Target, a YlbF family regulator from a Clostridiales bacterium: MEIMQAAEQLGRAIKESELYRRFESAKSAYENDQTLMGYLGEYQADKKTLERAGQMEEVDTHLVDTLNERIDELYKLVTENPVYIEYVGAQEAVNRLMEEVNIKITHTITGRMPCSHGCADCASCHHEHE

Starting nanobody, numbered sequentially along the chain: QVQLQESGGGLVQAGGSLRVSCAASGRTDNILLQAWFRQAPGKEREFLAAMNLFGRTQYGDSVRGRFTISRDYAKNSVDLQLDGLRPEDTAVYYCAASTGIGILKYTGDFWYWGQGTQVTVSS

This is the structural model for those sequences.
């Protein structure tokens, strides 16, 4: 089997996995959540206004304080939103899958059996347990 | 539906500095991450720096504190300050954007890409 053909088969297996389907679903939910998009849009607009206000000859401290308070609130509204949280978790799961795939490829190439994140495999990998 | 346009590239002497800028337009409201990459002829595209919407940054190992990513909210741009430039920094510099939370180390296919800006560092 050619290397690029094997890589294509691996890519299809990943794309069809439950972890990748979770990620696609979470990404779509995030991208289409109008409440989140509204918060993110307002966050950016308030940061822009804050930047402009800090450059004025006379700084309006009441405006600056109000903007900072709203920006902090928007950060919490986004980061505590269940759709955002699921998207973060789903992306992290795909990242872990890709890391595991890379470890498997490296192990297969080198012939070495690396210690996994679980201690049981490290303890049981030696032939003295025969 | 995001469009990215790099600017600020050019020719600079070794040891010099340059600022490259990335303006985003179109549907930007769901973009969580913006980044800079570069690609020299015959080499793979290399990650340089990223910034999320909230200002958290991440840098590639090769830049070693010479490059600084920043956001200009007034211009709606994400900029990369290139300091201490060396001839080996010569490359096309690419702006990228993603709805993703962080860098996917093994693929770049989730990025919207700009067309690139040439940075050339002479000795």
């Amino acid at each position: 089997m050619e290397i690029m053909q094997a890589a294509e088969q691996l890519g299809r297996a990943i794309k069809e996995s439950e972890l990748y389907r979770r990620f696609e679903s979470a990404k779509s939910a995030y991208e289409n959540d109008q409440t989140l998009m509204g918060y993110l849009g307002e966050y950016q607009a308030d940061k822009k206004t804050l930047e402009r206000a800090g450059q004025m000859e006379e700084v309006d401290t009441h405006l600056v304080d109000t903007l900072n308070e709203r920006i902090d609130e928007l950060y919490k509204l986004v980061t505590e939103n269940p759709v955002y949280i699921e998207y973060v978790g789903a992306q992290e799961a795909v990242n872990r899958l890709m890391e595991e795939v890379n470890i498997k490829i490296t192990h297969t190439i080198t012939g070495r059996m690396p210690c996994s994140h679980g201690c049981a495999d490290c303890a049981s990998c030696h032939h003295e347990h025969e | 539906q995001v469009q990215l346009q790099e600017s600020g590239g050019g020719l600079v002497q070794a040891g010099g500095s340059l600022r490259v800028s990335c303006a985003a337009s179109g549907r930007t409201d769901n973009i969580l991450l913006q980044a800079w990459f570069r690609q020299a002829p015959g080499k793979e595209r290399e990650f340089l720096a990223a910034m999320n919407l909230f200002g958290r940054t991440q840098y590639g190992d090769s830049v070693r504190g010479r490059f600084t990513i920043s956001r200009d909210y007034a211009k709606n741009s994400v900029d990369l300050q290139l300091d201490g430039l060396r001839p080996e920094d010569t490359a096309v510099y690419y702006c990228a954007a993603s709805t993703g939370i962080g860098i996917l180390k093994y693929t770049g296919d989730f990025w919207y890409w700009g067309q690139g800006t040439q940075v050339t560092v002479s000795s």

Nothing here was tested at the bench: all structures and effects on binding are model predictions.

## Variant 1

D29->L replaces a CDR1 aspartate resting against target M37. With this mutation, predicted binding improves, and the variant becomes the current lead. L29 brushes target Y30, M37, L40, G41 and Q44, while binder F54 gains target T79. Leucine probably suits this largely nonpolar patch better than a carboxylate, which is costly to strip of water.

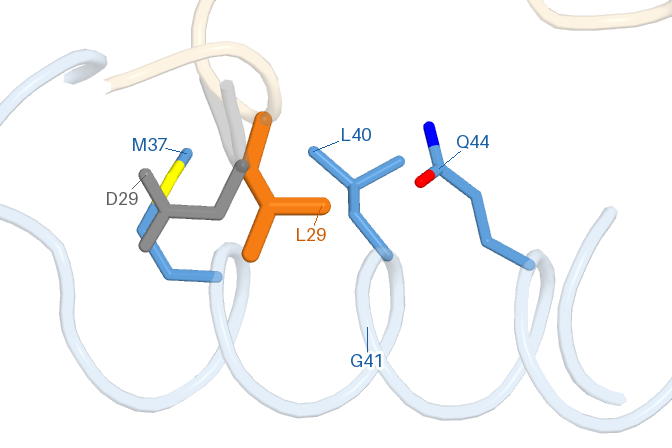
D29->L near target M37, L40, G41 and Q44, with the old side chain gray, the new one orange and target residues blue. Throughout, dashed lines are the polar contacts of just the one model drawn; a bond that most other predictions lack is treated as absent in the text.

## Variant 2

G100->R adds a long, charged side chain in CDR3, where glycine grazes target Y87 and Q91. The variant is predicted to bind worse than the current lead. Binder R100 and I101 both settle against target Q91, so the contacts do not explain the loss; the loop may need glycine's flexibility.

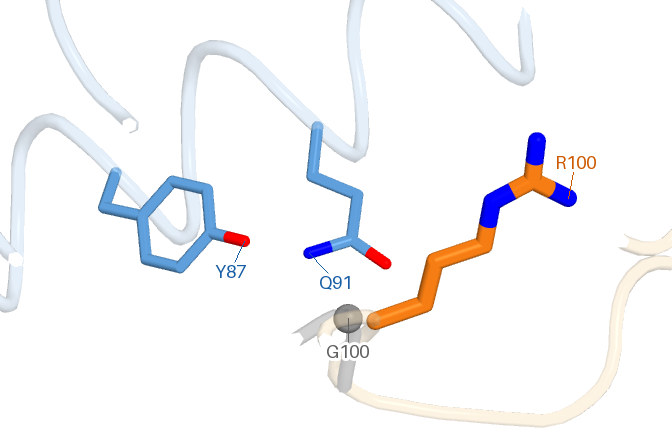
G100->R beside target Y87 and Q91.

## Variant 3

T99->P replaces a CDR3 threonine that hydrogen-bonds to target Y87 through both side chain and backbone. The mutation is computed to harm binding. P99 keeps the backbone bond and meets target K27, but lacks the hydroxyl, a likely cause of the decline.

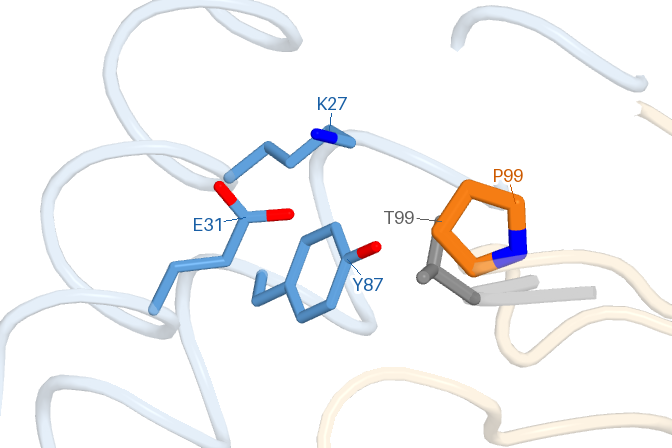
T99->P with target K27, E31 and Y87.

## Variant 4

K105->D reverses a CDR3 charge that has no stable target contact. This binder should bind about as avidly as the current lead, which is retained. D105 only skims target N95, suggesting that charge matters little here.

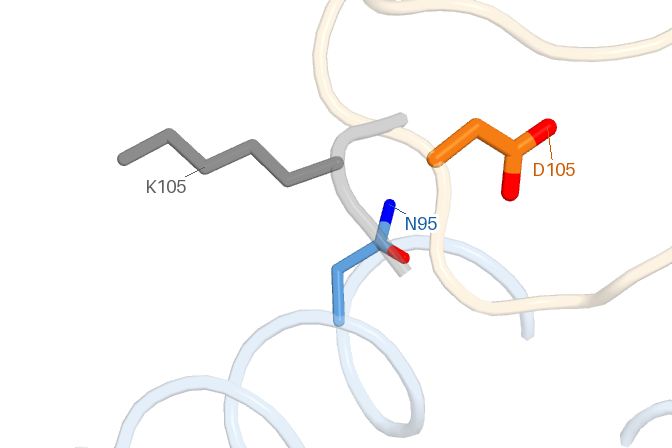
K105->D near target N95, with the old binder overlaid on the new pose.

## Variant 5

F54->L, T99->P and I101->L are combined. In CDR2, F54 lies against target Y43, Y75, V78 and T79. In CDR3, T99 bonds to target Y87, while I101 touches target V88 and makes a backbone hydrogen bond to Q91. In the model, the combination hurts binding severely. L54 trades target T79 for Y84 and a backbone bond to Y43. The T99 hydroxyl bond and I101 backbone bond disappear, as does binder R27's bond to target E31. T99->P was unfavorable alone and may explain part of the drop.

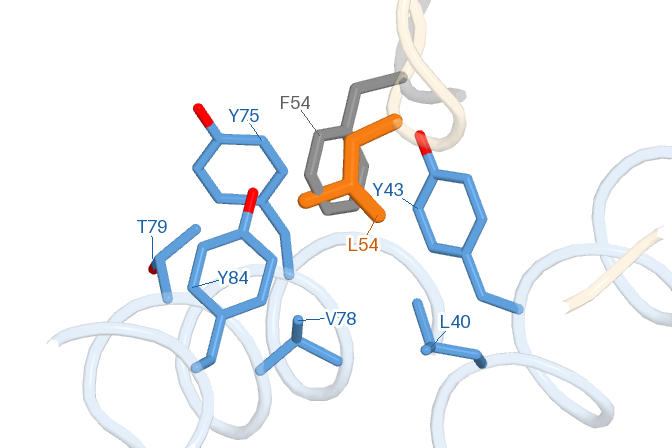
F54->L among target L40, Y43, Y75, V78, T79 and Y84.

## Variant 6

L32->R and I101->L alter a CDR1 leucine lying against target Y30 and Y87 and the isoleucine on target V88. The pair appears to reduce predicted binding. R32 hydrogen-bonds to target Y30 but leaves Y87, and L101 touches target V88 and Q91 without the backbone bond. Either loss could contribute.

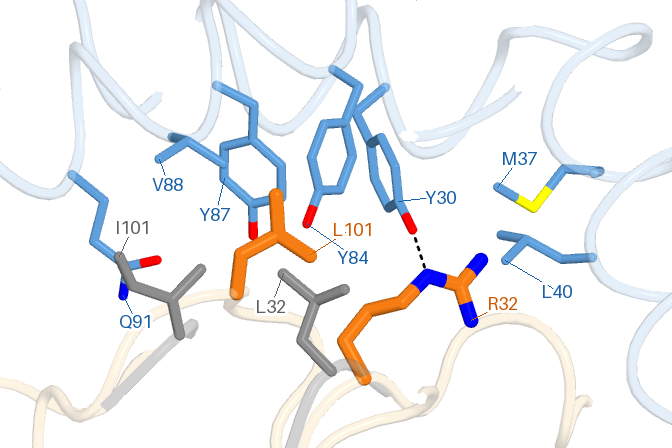
L32->R and I101->L with target Y30, Y84, Y87, V88 and Q91.

## Variant 7

F54->K, G100->S and I101->Q put polar side chains at positions facing the target's Y43/Y75 patch, Y87 and V88, respectively. With these mutations, predicted binding weakens sharply. The model cannot place the binder reliably, so no new contacts can be read. Removing two hydrophobic anchors at once is a plausible cause.

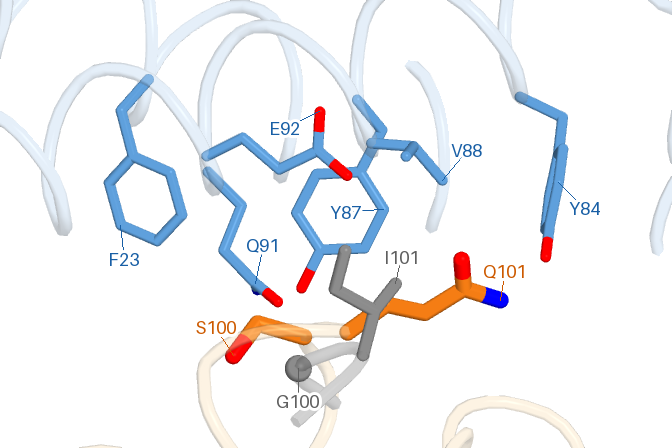
G100->S and I101->Q overlaid on the earlier pose, near target Y87, V88 and Q91.

## Variant 8

F54->K alone replaces the ring seated against target Y43, Y75, V78 and T79. The variant is predicted to bind far worse than the current lead. Its placement is again uncertain, so this mutation suffices to disrupt the modelled complex. Lysine probably both loses the aromatic contact and brings charge into a hydrophobic site.

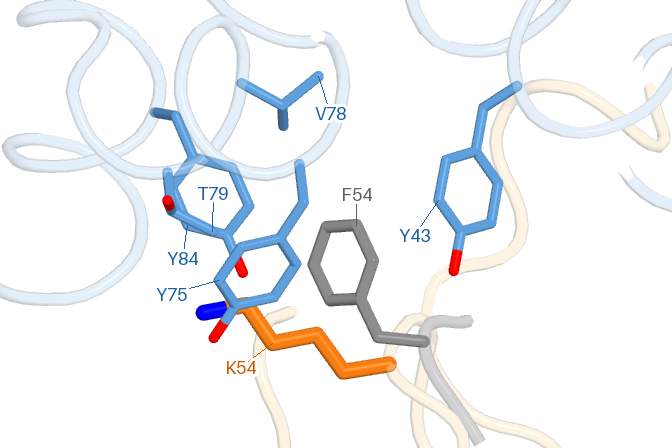
F54->K overlaid on the earlier pose, among target Y43, Y75, V78 and T79.

## Variant 9

L29->G, R56->K and L104->F change residues that brush the target's M37 patch (CDR1), graze its Y75 (CDR2) and rest on its Q91 (CDR3), respectively. The set is computed to be detrimental to binding. G29 reaches fewer target residues, and neither K56 nor F104 holds a contact. Binder N30 gains a hydrogen bond to target E31, but I101 loses its bond to target Q91. The cost may be spread over several small losses.

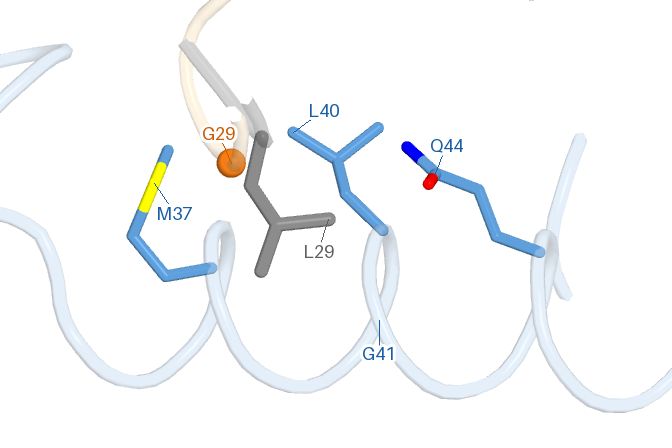
L29->G beside target M37, L40, G41 and Q44.

## Variant 10

L29->Y and L104->F enlarge the leucines near target M37 and Q91. This binder should bind less avidly than the current lead. Y29 meets target M37 and F104 spans target Q91 and N95, but binder R27 loses its bond to target E31 and F54 loses target V78. The added bulk may unsettle contacts elsewhere.

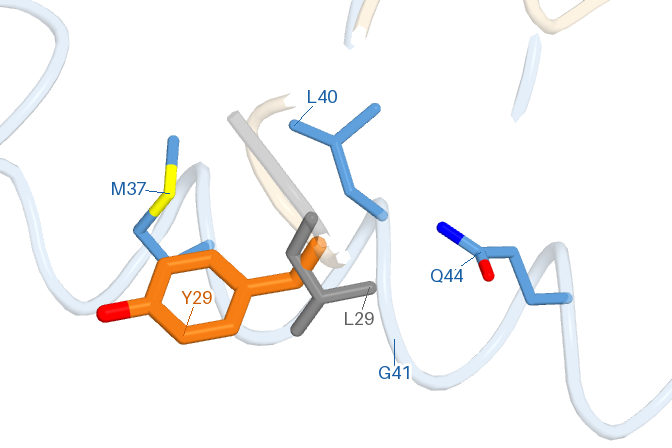
L29->Y beside target M37, L40, G41 and Q44.

## Variant 11

F54->Y, T99->F and F110->K alter the ring in the target's Y43/Y75 patch, the threonine bonded to its Y87, and a CDR3 ring against its F23 and K27. In the model, these mutations greatly hurt binding. No dependable binding geometry emerges. Each is a plausible culprit: Y54 adds a hydroxyl to a hydrophobic site, F99 removes one that bonded, and K110 brings positive charge toward target K27.

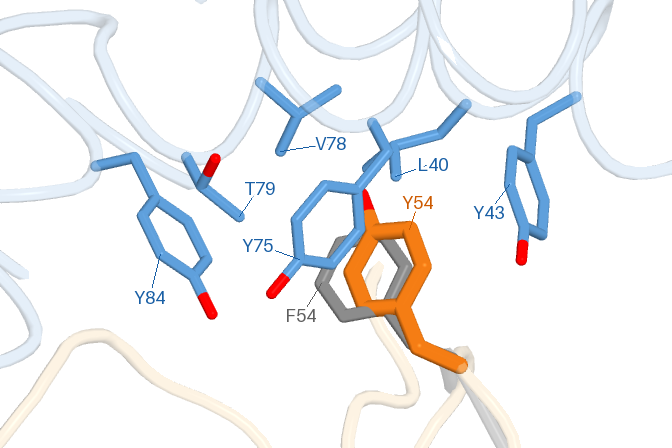
F54->Y overlaid on the earlier pose, among target Y43, Y75, V78 and T79.

## Variant 12

L29->P and N30->H change CDR1 residues near target M37, the latter also touching target E31, and T99->F replaces the threonine bonded to target Y87. Together they appear to lower predicted binding. P29 and H30 keep similar contacts. F99 touches target E31 and retains only the backbone bond to Y87, and binder R27 loses its bond to target E31. As with proline at 99, the missing hydroxyl may contribute.

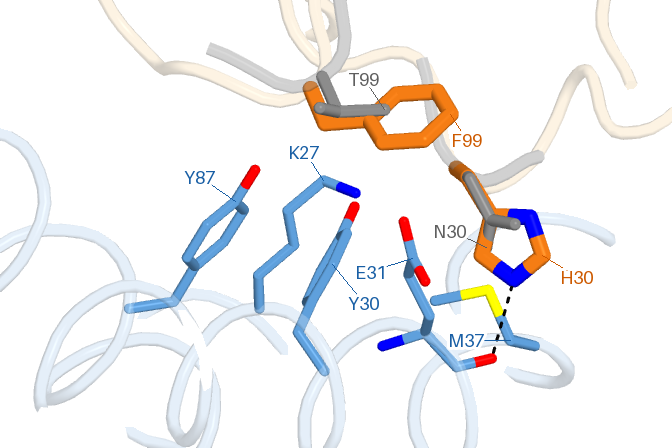
T99->F and N30->H with target K27, Y30, E31, M37 and Y87.

## Variant 13

L32->I, F54->Y and G102->D modify residues lying against target Y30 and Y87, occupying the Y43/Y75 patch, and skimming Q91 from CDR3, respectively. With all three, predicted binding falls steeply. The model finds no trustworthy arrangement. Both variants carrying Y54 behave this way, which casts suspicion on its hydroxyl, though neither isolates it.

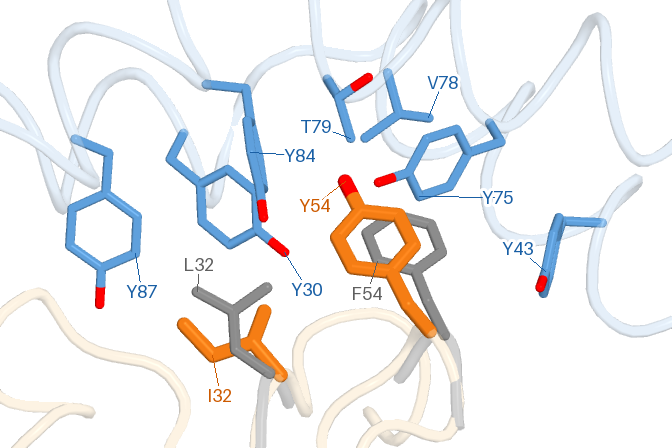
F54->Y and L32->I overlaid on the earlier pose, with target Y30, Y43, Y75, V78 and Y87.

## Variant 14

G100->S and Y106->D replace the glycine near target Y87 and Q91 and a CDR3 tyrosine lying on target M98. The variant is predicted to bind worse than the current lead. S100 reaches target F23, but D106 holds no contact, and binder I101 touches target Q91 without its backbone bond. Lost nonpolar cover over M98 and a less flexible loop are both possible causes.

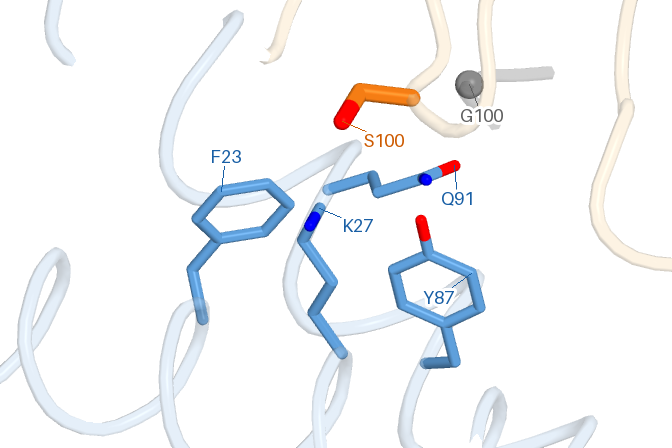
G100->S near target F23, K27, Y87 and Q91.

## Variant 15

N30->G removes a side chain touching target E31 and M37, and Y106->L changes the residue on target M98. The pair is computed to benefit binding, and this variant becomes the current lead. Binder G30 makes a backbone hydrogen bond to target Y30, and L106 fits against target Y20, V94 and M98. Binder L29, L32 and L53 gain target M37, L40 and Y43, respectively, while R27, L53 and F54 lose target E31, L40 and V78. Glycine may let CDR1 settle closer and leucine may fit its nonpolar patch better, but their effects are not separated.

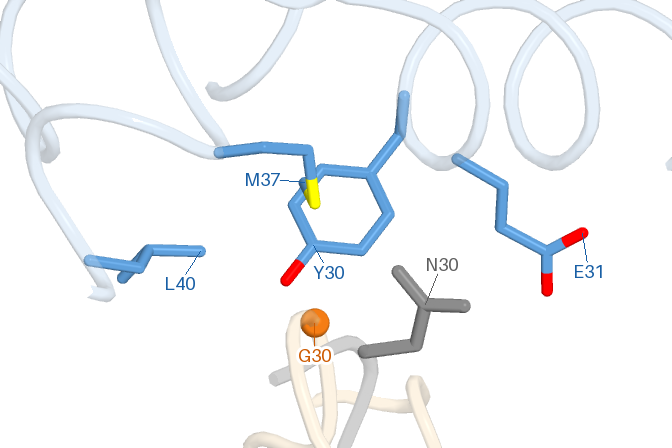
N30->G with target Y30, E31, M37 and L40.

## Variant 16

L53->V shortens a CDR2 residue touching target Y43 and Q44, L104->Y replaces one touching target F23 and Q91, and D109->F changes a CDR3 position with no stable contact. This binder should bind more avidly than the current lead, and it takes over that role. V53 moves to target L40 and Y104 to target N95, while F109 stays unengaged. Binder L32 regains target Y87, and F54 regains target V78 and T79. In CDR3, I101 loses target Y87, G102 its backbone bond to target Q91, and K105 a contact with target M98. Better seating of L32 and F54 may outweigh these losses, although no single mutation can be credited.

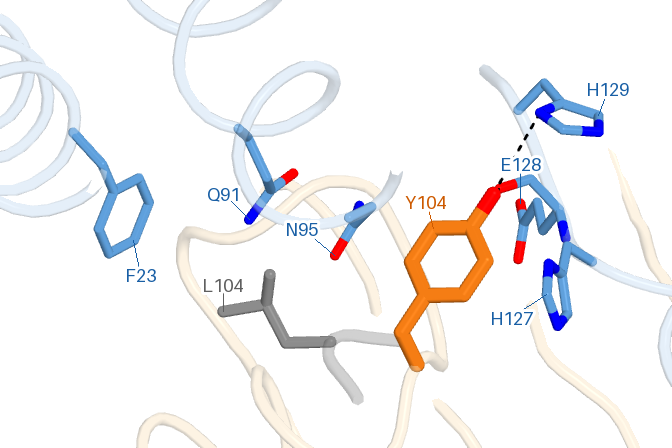
L104->Y with target F23, Q91 and N95.

## Variant 17

L32->R, now alone, replaces the leucine nestled among target Y30, Y84 and Y87. In the model, it hurts binding severely. R32 keeps all three tyrosines and adds hydrogen bonds to target Y84 and Q91, and binder I101 gains target E92. However, binder V53 loses target L40 and F110 loses target K27. The new bonds probably cannot repay the cost of burying a large charged group, which may also apply to variant 6.

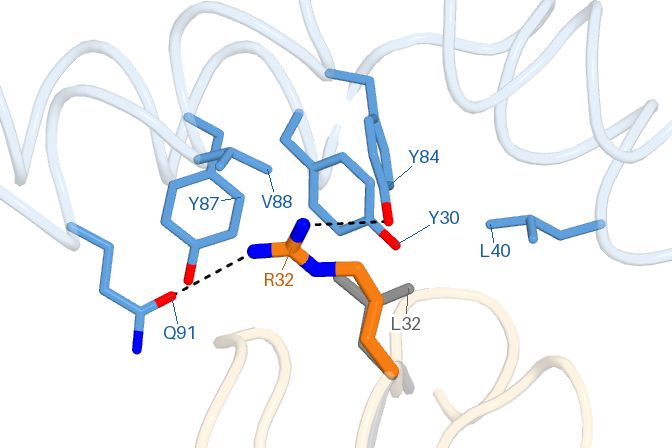
L32->R among target Y30, L40, Y84, Y87 and Q91.

## Variant 18

G30->S, T99->D and T107->V alter the glycine bonded to target Y30, the threonine now bonded to target E31 and Y87, and a CDR3 threonine on target Q91. The set appears to reduce predicted binding greatly. The binder shifts: S30 touches target E31 instead of bonding to Y30, and V107 disengages. D99 forms a salt bridge with target K27 but sits near the like-charged E31. Binder L29 and F54 pick up target G41 and L40, while L29, I101 and F110 lose their links to target M37, Q91 and K27. Charge repulsion and the lost backbone bonds are plausible causes.

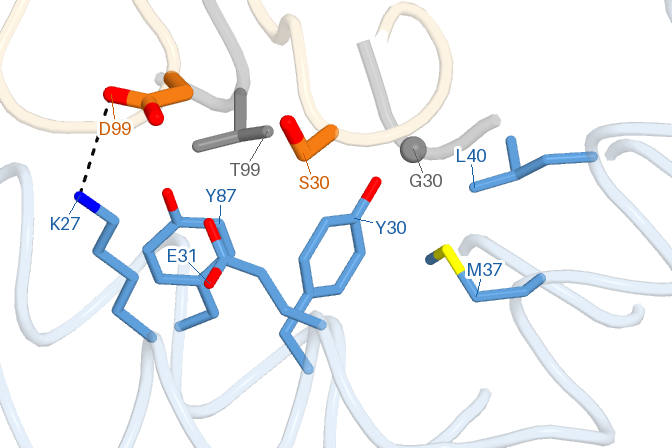
T99->D and G30->S with target K27, Y30, E31 and Y87.

## Final design

The best design is variant 16, carrying D29->L, N30->G, L53->V, L104->Y, Y106->L and D109->F. It is predicted to bind far better than the starting nanobody, with a confidently modelled interface.

Final sequence: QVQLQESGGGLVQAGGSLRVSCAASGRTLGILLQAWFRQAPGKEREFLAAMNVFGRTQYGDSVRGRFTISRDYAKNSVDLQLDGLRPEDTAVYYCAASTGIGIYKLTGFFWYWGQGTQVTVSS

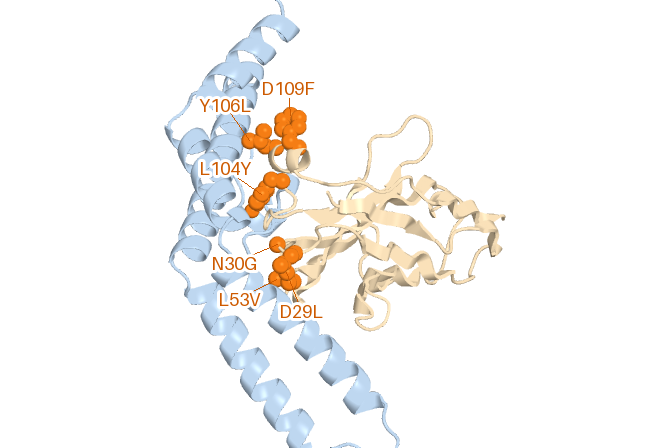
The final complex, with the target pale blue, the binder pale orange and side chains that differ from the start as orange spheres.

## What the target favors

The predictions favor hydrophobic side chains fitted to this tyrosine-rich helical surface. The clearest anchors are binder F54, against target Y43, Y75, V78 and T79, and binder L32, among target Y30, Y84 and Y87. Around them, binder L29 and V53 cover the target's M37/L40 patch, while binder I101, Y104, L106 and F110 meet target V88, N95, M98 and F23/K27, respectively. The support for V53, Y104 and L106, like that for G30, comes only from combined mutations.

At binder position 99, the predictions favor threonine, a small, neutral residue that hydrogen-bonds to target E31 and Y87. They also favor keeping glycine at 100 and the backbone bonds from binder G30 to target Y30 and from binder I101 to target Q91. Framework Y73 and A74 bond to target E51 but were never varied.

The predictions argue against positive charge at binder 32 or 54, arginine at 100 and proline at 99, and less conclusively against tyrosine at 54 or aspartate at 99. Charge at 105 seems unimportant. Extra hydrogen bonds or a salt bridge do not raise predicted binding when they come with buried charge or displaced neighbors.